Q: What stands out at this site on the target, a bacterial cupin domain-containing protein?

A: A proline near the N terminus, where a loop runs into an exposed strand. Its ring offers a nonpolar patch in a stretch rich in polar and acidic side chains.

Q: The binder is an 87-residue minibinder, and here are both chains.

Target: MILGTPDTIPGEQDSESHGGKGEYFVRTLLDKVPGSAFKYVRDLTLYPGSSIGEHLHSGDEEIYFIISGTGVMVVDGEECVVGPGSAILTQSGSRHGLRNEGAEDLRIFVACAKIAS

Starting binder: GKKKKKKKLYKKQLRIVRKSIKRARKKGKKKKTFVFPDGTTLDVLFEDDKDKKKKKKKGKRKIKYKIRAPPESAELKRPIDELAASQ

The predicted pose of the binder on its target:
């Protein structure tokens, strides 16, 4: 069993994710586990007014799952309002970003996986 | 036993923090904040390369640490105290 929990993994406050706005808090619960297809698994909170800037995924793909809050997801220029229980897959070759334009924290689960050839 | 588990945990947390500090420095970040599971907070300030002080005597960019302990953990030796002492 390979386990990452809030009781063992420090969180990080940072800013301007992928050139976005504002601040966020992230806990990378799993990171570059040897032999795993998963590059990382994160619990991330975007504060009100903050964003993850649009960026390209290449050689990997990424899921955002909305735990709480509401966001505007952008994938290849297409916008969609997403809320709790939403899952968004960004495949390799696509660009994506996420904005928190609301008044509450936007908390997401993030999983990024290498693309098997 | 139990002491080896705690030592292994501290080592893991320090490894995570050190890797993140290294990445943040390479990205040119001015600061980074860590929140440990016990509530201890570490603020990391990077001396930036943007500088009116091109001729810093040592030329080494220094990392400055500010530790904010949670109320109840003042007497516990925390992984963050080991990191700060190693700098």
């Amino acid at each position: 069993m390979i386990l990452g929990t809030p009781d063992t993994i420090p969180g990080e406050q940072d800013s301007e994710s992928h050139g976005g706005k504002g601040e966020y808090f992230v806990r990378t619960l799993l990171d570059k586990v040897p032999g795993s297809a998963f590059k990382y698994v994160r619990d991330l909170t975007l504060y009100p007014g903050s964003s993850i800037g649009e960026h390209l995924h290449s050689g990997d793909e990424e899921i955002y799952f909305i735990i709480s809050g509401t966001g505007v997801m952008v994938v290849d220029g297409e916008e969609c309002v997403v809320g709790p229980g939403s899952a968004i897959l960004t495949q390799s070759g696509s660009r994506h970003g996420l904005r928190n334009e609301g008044a509450e924290d936007l908390r997401i689960f993030v999983a990024c996986a290498k693309i098997a050839s | 036993g139990k002491k080896k588990k705690k030592k292994k945990l501290y080592k893991k947390q320090l490894r995570i923090v050190r890797k993140s500090i290294k990445r943040a420095r390479k990205k040119g970040k001015k600061k980074k904040t860590f929140v440990f599971p016990d509530g201890t907070t570490l603020d990391v300030l990077f001396e930036d390369d943007k500088d009116k002080k091109k001729k810093k005597k040592k030329g080494k960019r220094k990392i400055k640490y500010k530790i904010r302990a949670p109320p109840e953990s003042a007497e516990l030796k925390r992984p963050i105290d080991e990191l700060a002492a190693s700098q």

How do they meet?

A: The binder's first strand pairs with the target's, binder V35 and T33 making backbone hydrogen bonds to target G11 and Q13. Binder F36 and the first helix gather around that proline, target P10, while binder K29 and K32 form salt bridges with the acidic strand. All structures and outcomes here are computed by a prediction model, not measured. Each variant adds binder mutations to the reference, meaning the best design so far.

Q: What happens with R18→K in the first helix, plus K32→L and V35→F in the first strand?

A: The variant is predicted to be helpful and becomes the reference. Binder L32 gives up lysine's salt bridges to target E12 and D14 but still rests against both. Binder F35 keeps the backbone bond and the contact with target F25, and also reaches target Q13. Position 18 makes no lasting contact. Added nonpolar coverage may outweigh the lost salt bridges and some lost packing nearby, but no mutation is isolated.

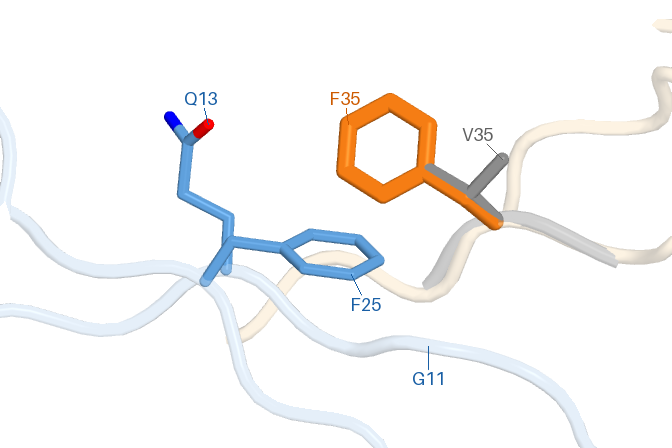
Binder V35→F near target G11, Q13 and F25, with the old side chain gray, the new one orange and target residues blue. These views use one predicted model apiece and draw its polar contacts as dashes; the description keeps to bonds found in a majority of the models.

Q: And R23→P in the first helix, K29→R in the following loop, and F35→Y?

A: These are predicted to be very harmful, leaving no reliable binding arrangement. Binder R23 has no regular partner, but proline lacks the backbone NH that a helix needs. That is a plausible cause, though the other mutations both alter interface residues.

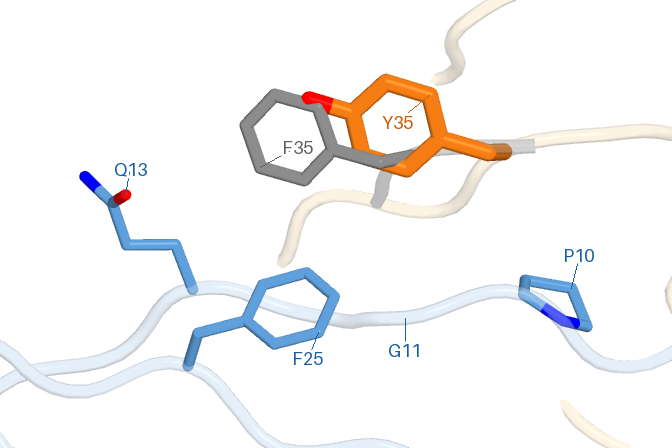
F35→Y, overlaid on the reference pose, with target P10, G11, Q13 and F25.

Q: What about L9→R and K12→M in the first helix, with F35→Q?

A: The prediction is that they are harmful. Binder R9 still lies against target T8, and M12 packs on target T8 and I9, which lysine only grazes. Binder Q35 keeps the backbone bond and target F25 but loses target Q13. A polar amide may cover this patch less well than a ring.

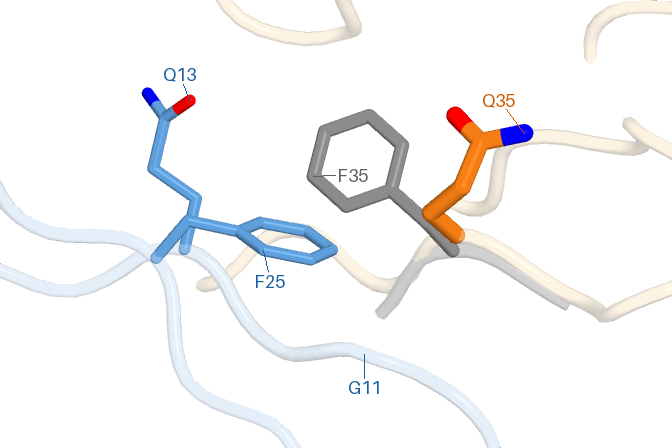
F35→Q beside target G11, Q13 and F25.

Q: How does K8→R, early in the first helix, fare alone?

A: It is predicted to be harmless, with no real gain, so the reference stays. Neither side chain engages the target, and the positive charge is conserved.

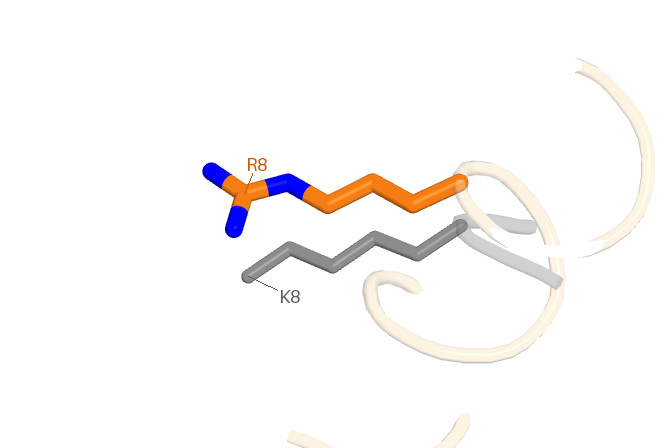
K8→R, with no target residue close enough to draw.

Q: Suppose the helix takes I16→F and the strand takes L32→T and T33→H?

A: That set is predicted to be harmful. Binder F16 adds target E12 to isoleucine's contacts with target I9 and P10, and H33 keeps the backbone bond. However, the smaller, more polar binder T32 loses leucine's packing on target E12 and D14, which may be the cost.

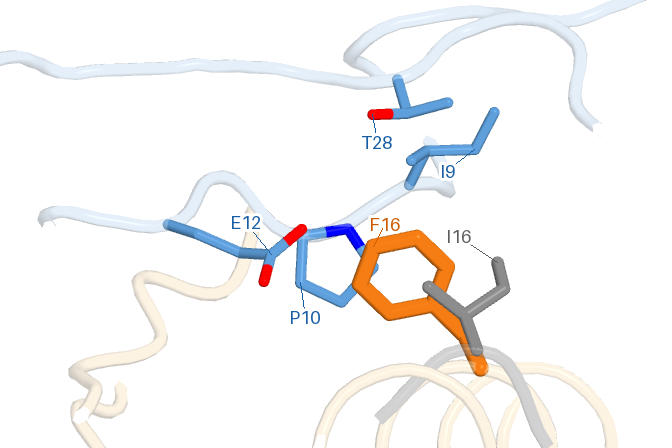
I16→F with target I9, P10, E12 and T28.

Q: What of T33→R and F36→N in the strand, with P37→V just past it?

A: A very harmful effect is predicted, and the binder has no dependable placement. In the reference, binder F36 covers target P10 and binder P37 nestles against target D7, T8 and I9. Losing both rings plausibly removes nonpolar contact and the rigidity that shapes this turn.

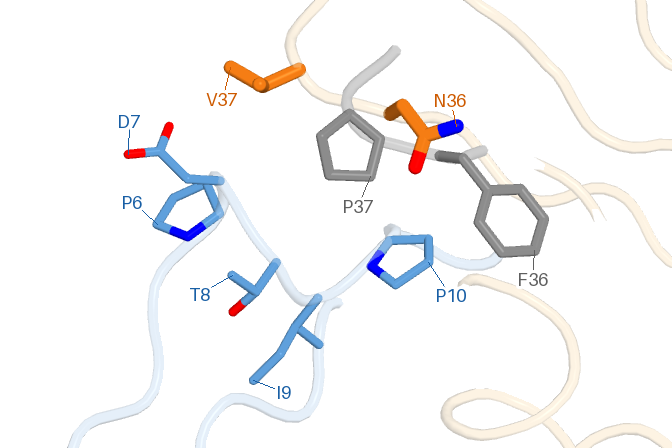
P37→V and F36→N by the target loop from P6 to P10.

Q: What comes of R15→K in the first helix, K60→N in a loop and D81→E in the second helix?

A: Together they are predicted to be helpful, and this variant is the new reference. None of these positions holds a steady target contact before or after. Binder I16 even slips off target P10, and binder F35 off target Q13, so the contacts do not explain the gain.

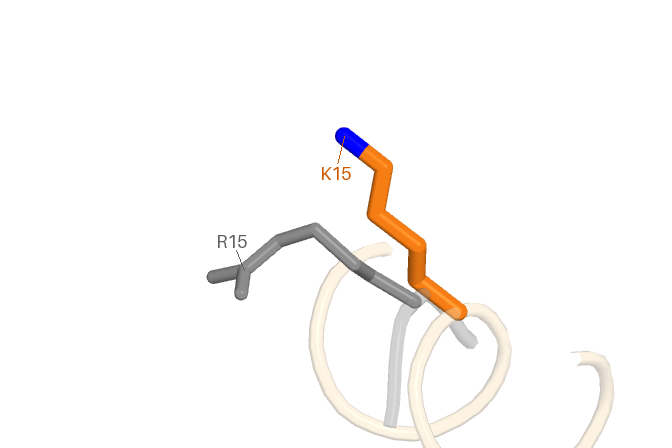
R15→K, with no target residue within drawing range.

Q: How about L9→D and Q13→W in the helix, with F34→V in the strand?

A: This variant is predicted to be very harmful. Binder D9 loses target T8. Binder W13 still touches target P10 but lacks glutamine's hydrogen bond to the target T8 backbone. Binder V34 falls short of target E12, and binder F36 leaves target P10. New contacts elsewhere apparently cannot offset these losses.

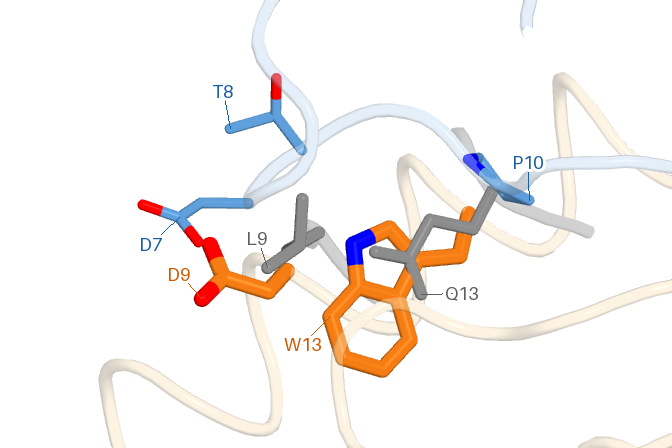
Q13→W and L9→D near target D7, T8 and P10.

Q: And S20→R in the helix, together with K29→Q and F34→S?

A: They are predicted to be very harmful, with no trustworthy pose. In the reference, binder S20 hydrogen-bonds to target E12, binder F34 lies against that same glutamate, and binder K29 pairs with target D14. Removing the ring and the charge while enlarging the serine probably disrupts the fit along this acidic face.

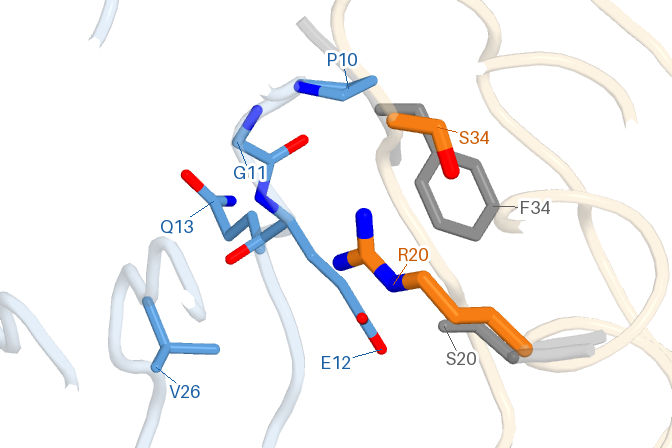
S20→R and F34→S, superposed on the reference pose, with target P10, G11, E12, Q13 and V26.

Q: What does P79→M do in the second helix?

A: On its own it is predicted to be helpful, and it joins the reference. Neither residue has a persistent target contact. Methionine suits a helix better than proline does, so the benefit may come through the binder's own fold, though that is an inference.

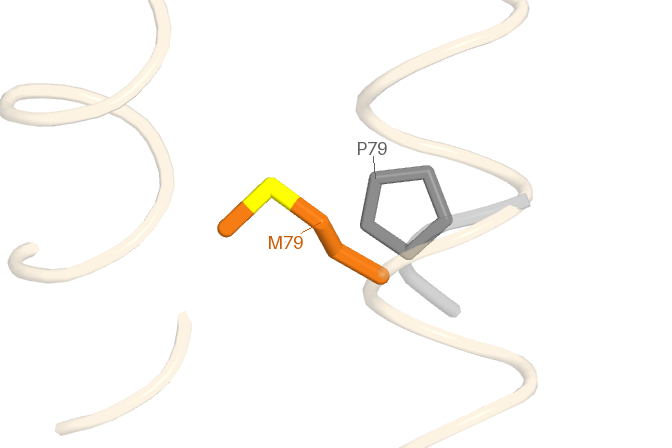
P79→M, with no target residue near enough to show.

Q: Where do K19→R in the first helix, K29→L and F34→L lead?

A: To a variant predicted to be harmful. Binder R19 preserves the salt bridge to target D31, and L34 still meets target E12. Binder L29, however, can make neither lysine's salt bridge to target D14 nor its hydrogen bond to the target S15 backbone, and binder L32 also loses target D14. That end of the interface seems to loosen.

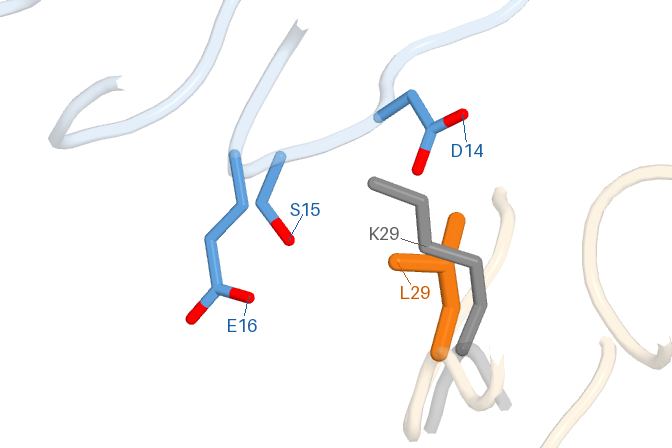
K29→L alongside target D14, S15 and E16.

Q: What about F34→N alone?

A: This mutation is predicted to be harmful. Asparagine only brushes target G11 and E12, whereas phenylalanine packs against the glutamate. Binder F36 also loses target P10, although binder I16 and V17 pick it up. The ring at 34 probably both covers the target strand and helps position its neighbours.

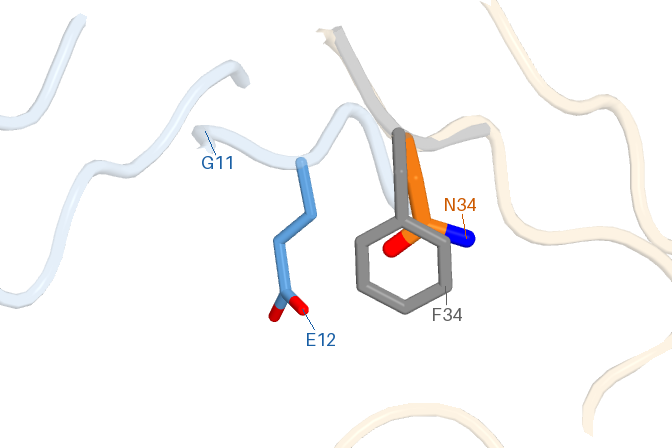
F34→N next to target G11 and E12.

Q: And Q13→Y and I16→E in the first helix, with T41→I in the second strand?

A: The combination is predicted to be very harmful. Binder Y13 hydrogen-bonds to the backbone of target D7 instead of T8. Binder E16 abandons the packing on target I9 and brings a negative charge close to target D31, where repulsion is likely. Position 41 stays clear of the target.

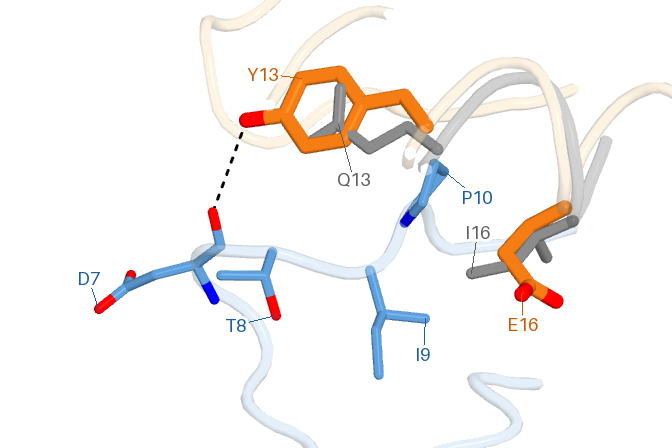
Q13→Y and I16→E with target D7, T8, I9 and P10.

Q: How does the binder take L9→A, Q13→F and T33→H?

A: The change is predicted to be very harmful, and no convincing complex emerges. Alanine shortens the binder side chain that meets target T8, and phenylalanine cannot hydrogen-bond to that residue's backbone. The helix may lose its hold on the loop. Binder H33 keeps strand pairing in another variant, but that does not clear it.

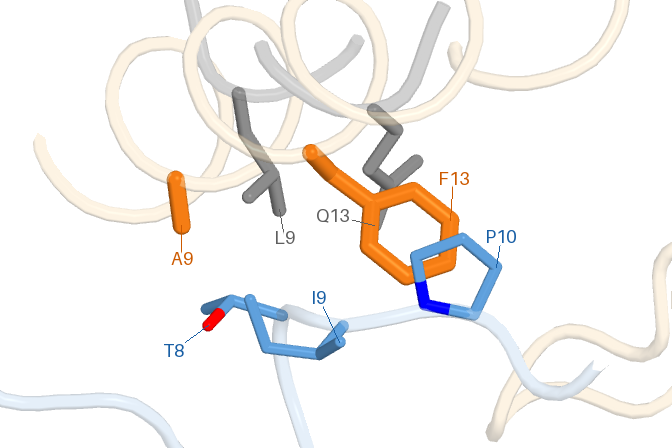
Q13→F and L9→A near target T8, I9 and P10.

Q: What about R23→W, T33→H and P37→N?

A: These too are predicted to be very harmful, leaving the pose uncertain. Binder P37 normally fits against target D7, T8 and I9, and a flexible, polar asparagine may not reproduce that fit. The other mutations could also contribute.

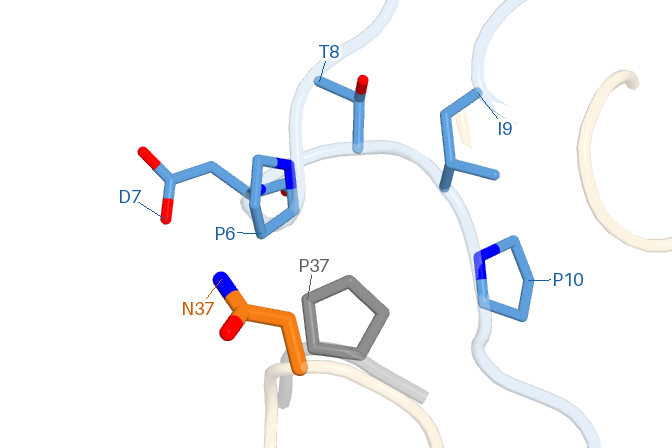
P37→N, placed on the reference pose, with target P6 through P10.

Q: And K19→N, L32→D and F35→S?

A: The predicted effect is very harmful, again without a reliable pose. The variant removes the charge that pairs with target D31, puts an acid where leucine faces target E12 and D14, and strips away the ring that meets target F25. Each is a plausible liability.

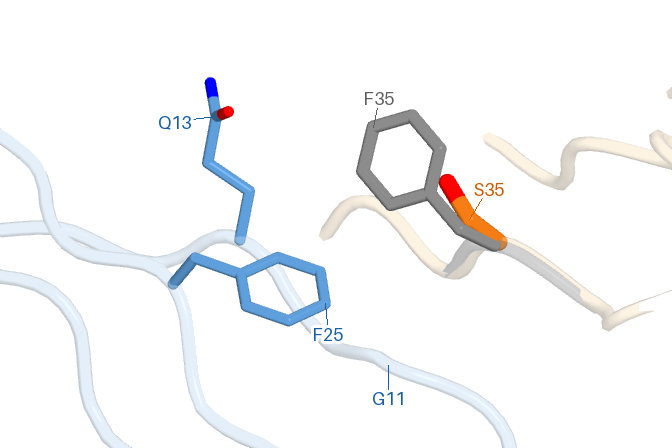
F35→S, overlaid on the reference pose, with target G11, Q13 and F25.

Q: What happens with L9→A, F34→W and F36→Y?

A: They are predicted to be very harmful. Binder W34 spreads over target P10, G11 and E12, but binder Y36 hardly reaches target P10, A9 loses target T8, and L32 comes away from both acidic residues. The larger rings may displace their neighbours, so staying aromatic is no guarantee.

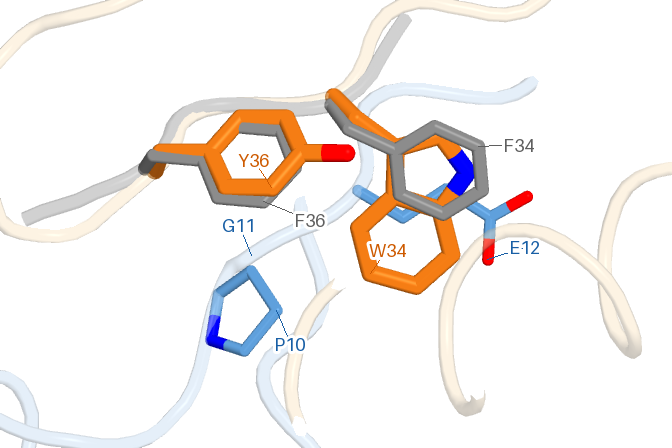
F34→W and F36→Y with target P10, G11 and E12.

Q: And L32→V by itself?

A: It is predicted to be harmless but no improvement, so leucine stays. Valine still packs on target E12 and D14, and binder V17 gains contact with target P10. A smaller nonpolar side chain appears sufficient at 32.

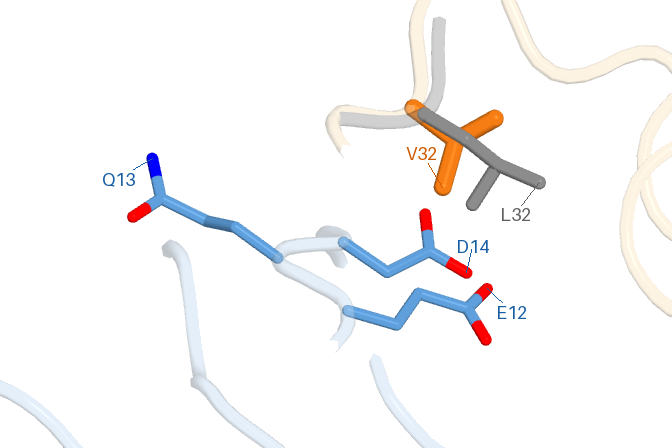
L32→V beside target E12, Q13 and D14.

Q: Which design is best overall?

A: The current reference, carrying R15→K, R18→K, K32→L, V35→F, K60→N, P79→M and D81→E. It has a confidently modelled interface and is predicted to bind far better than the start.

Final binder: GKKKKKKKLYKKQLKIVKKSIKRARKKGKKKLTFFFPDGTTLDVLFEDDKDKKKKKKKGNRKIKYKIRAPPESAELKRMIEELAASQ

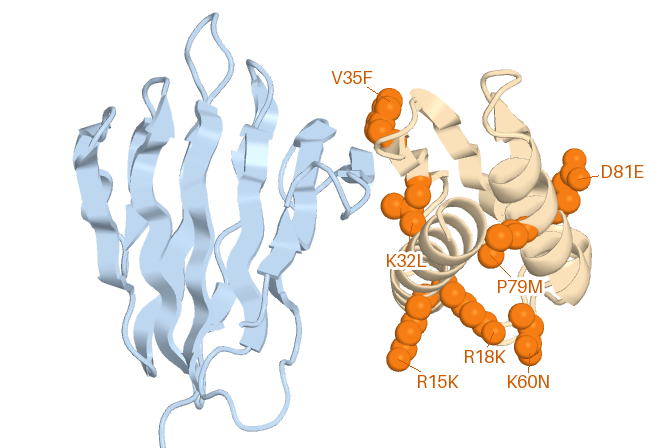
The final complex, with the target pale blue, the binder pale orange and side chains that differ from the start as orange spheres.

Q: So what does this target want from a binder?

A: The predictions favor a strand whose backbone pairs with target G11 and Q13 through binder positions 35 and 33. Around that pairing, they favor nonpolar binder side chains: leucine or valine at 32, phenylalanine at 34 against target E12, phenylalanine at 35 against target F25, and F36 and P37 around target P10 and its loop.

From the binder's helix, they favor L9 and I16 for packing on target T8 and I9, with Q13 and S20 hydrogen-bonding to the target T8 backbone and E12. Positive charges at binder 19 and 29 complement target D31 and D14. Away from the interface, methionine is preferred to proline at 79.

The predictions argue against small polar replacements for the rings, acids at binder 9, 16 or 32, and bulky aromatics at binder 13. Among these warnings, only F34→N is tested alone, and the rest are inferred from mutations made together.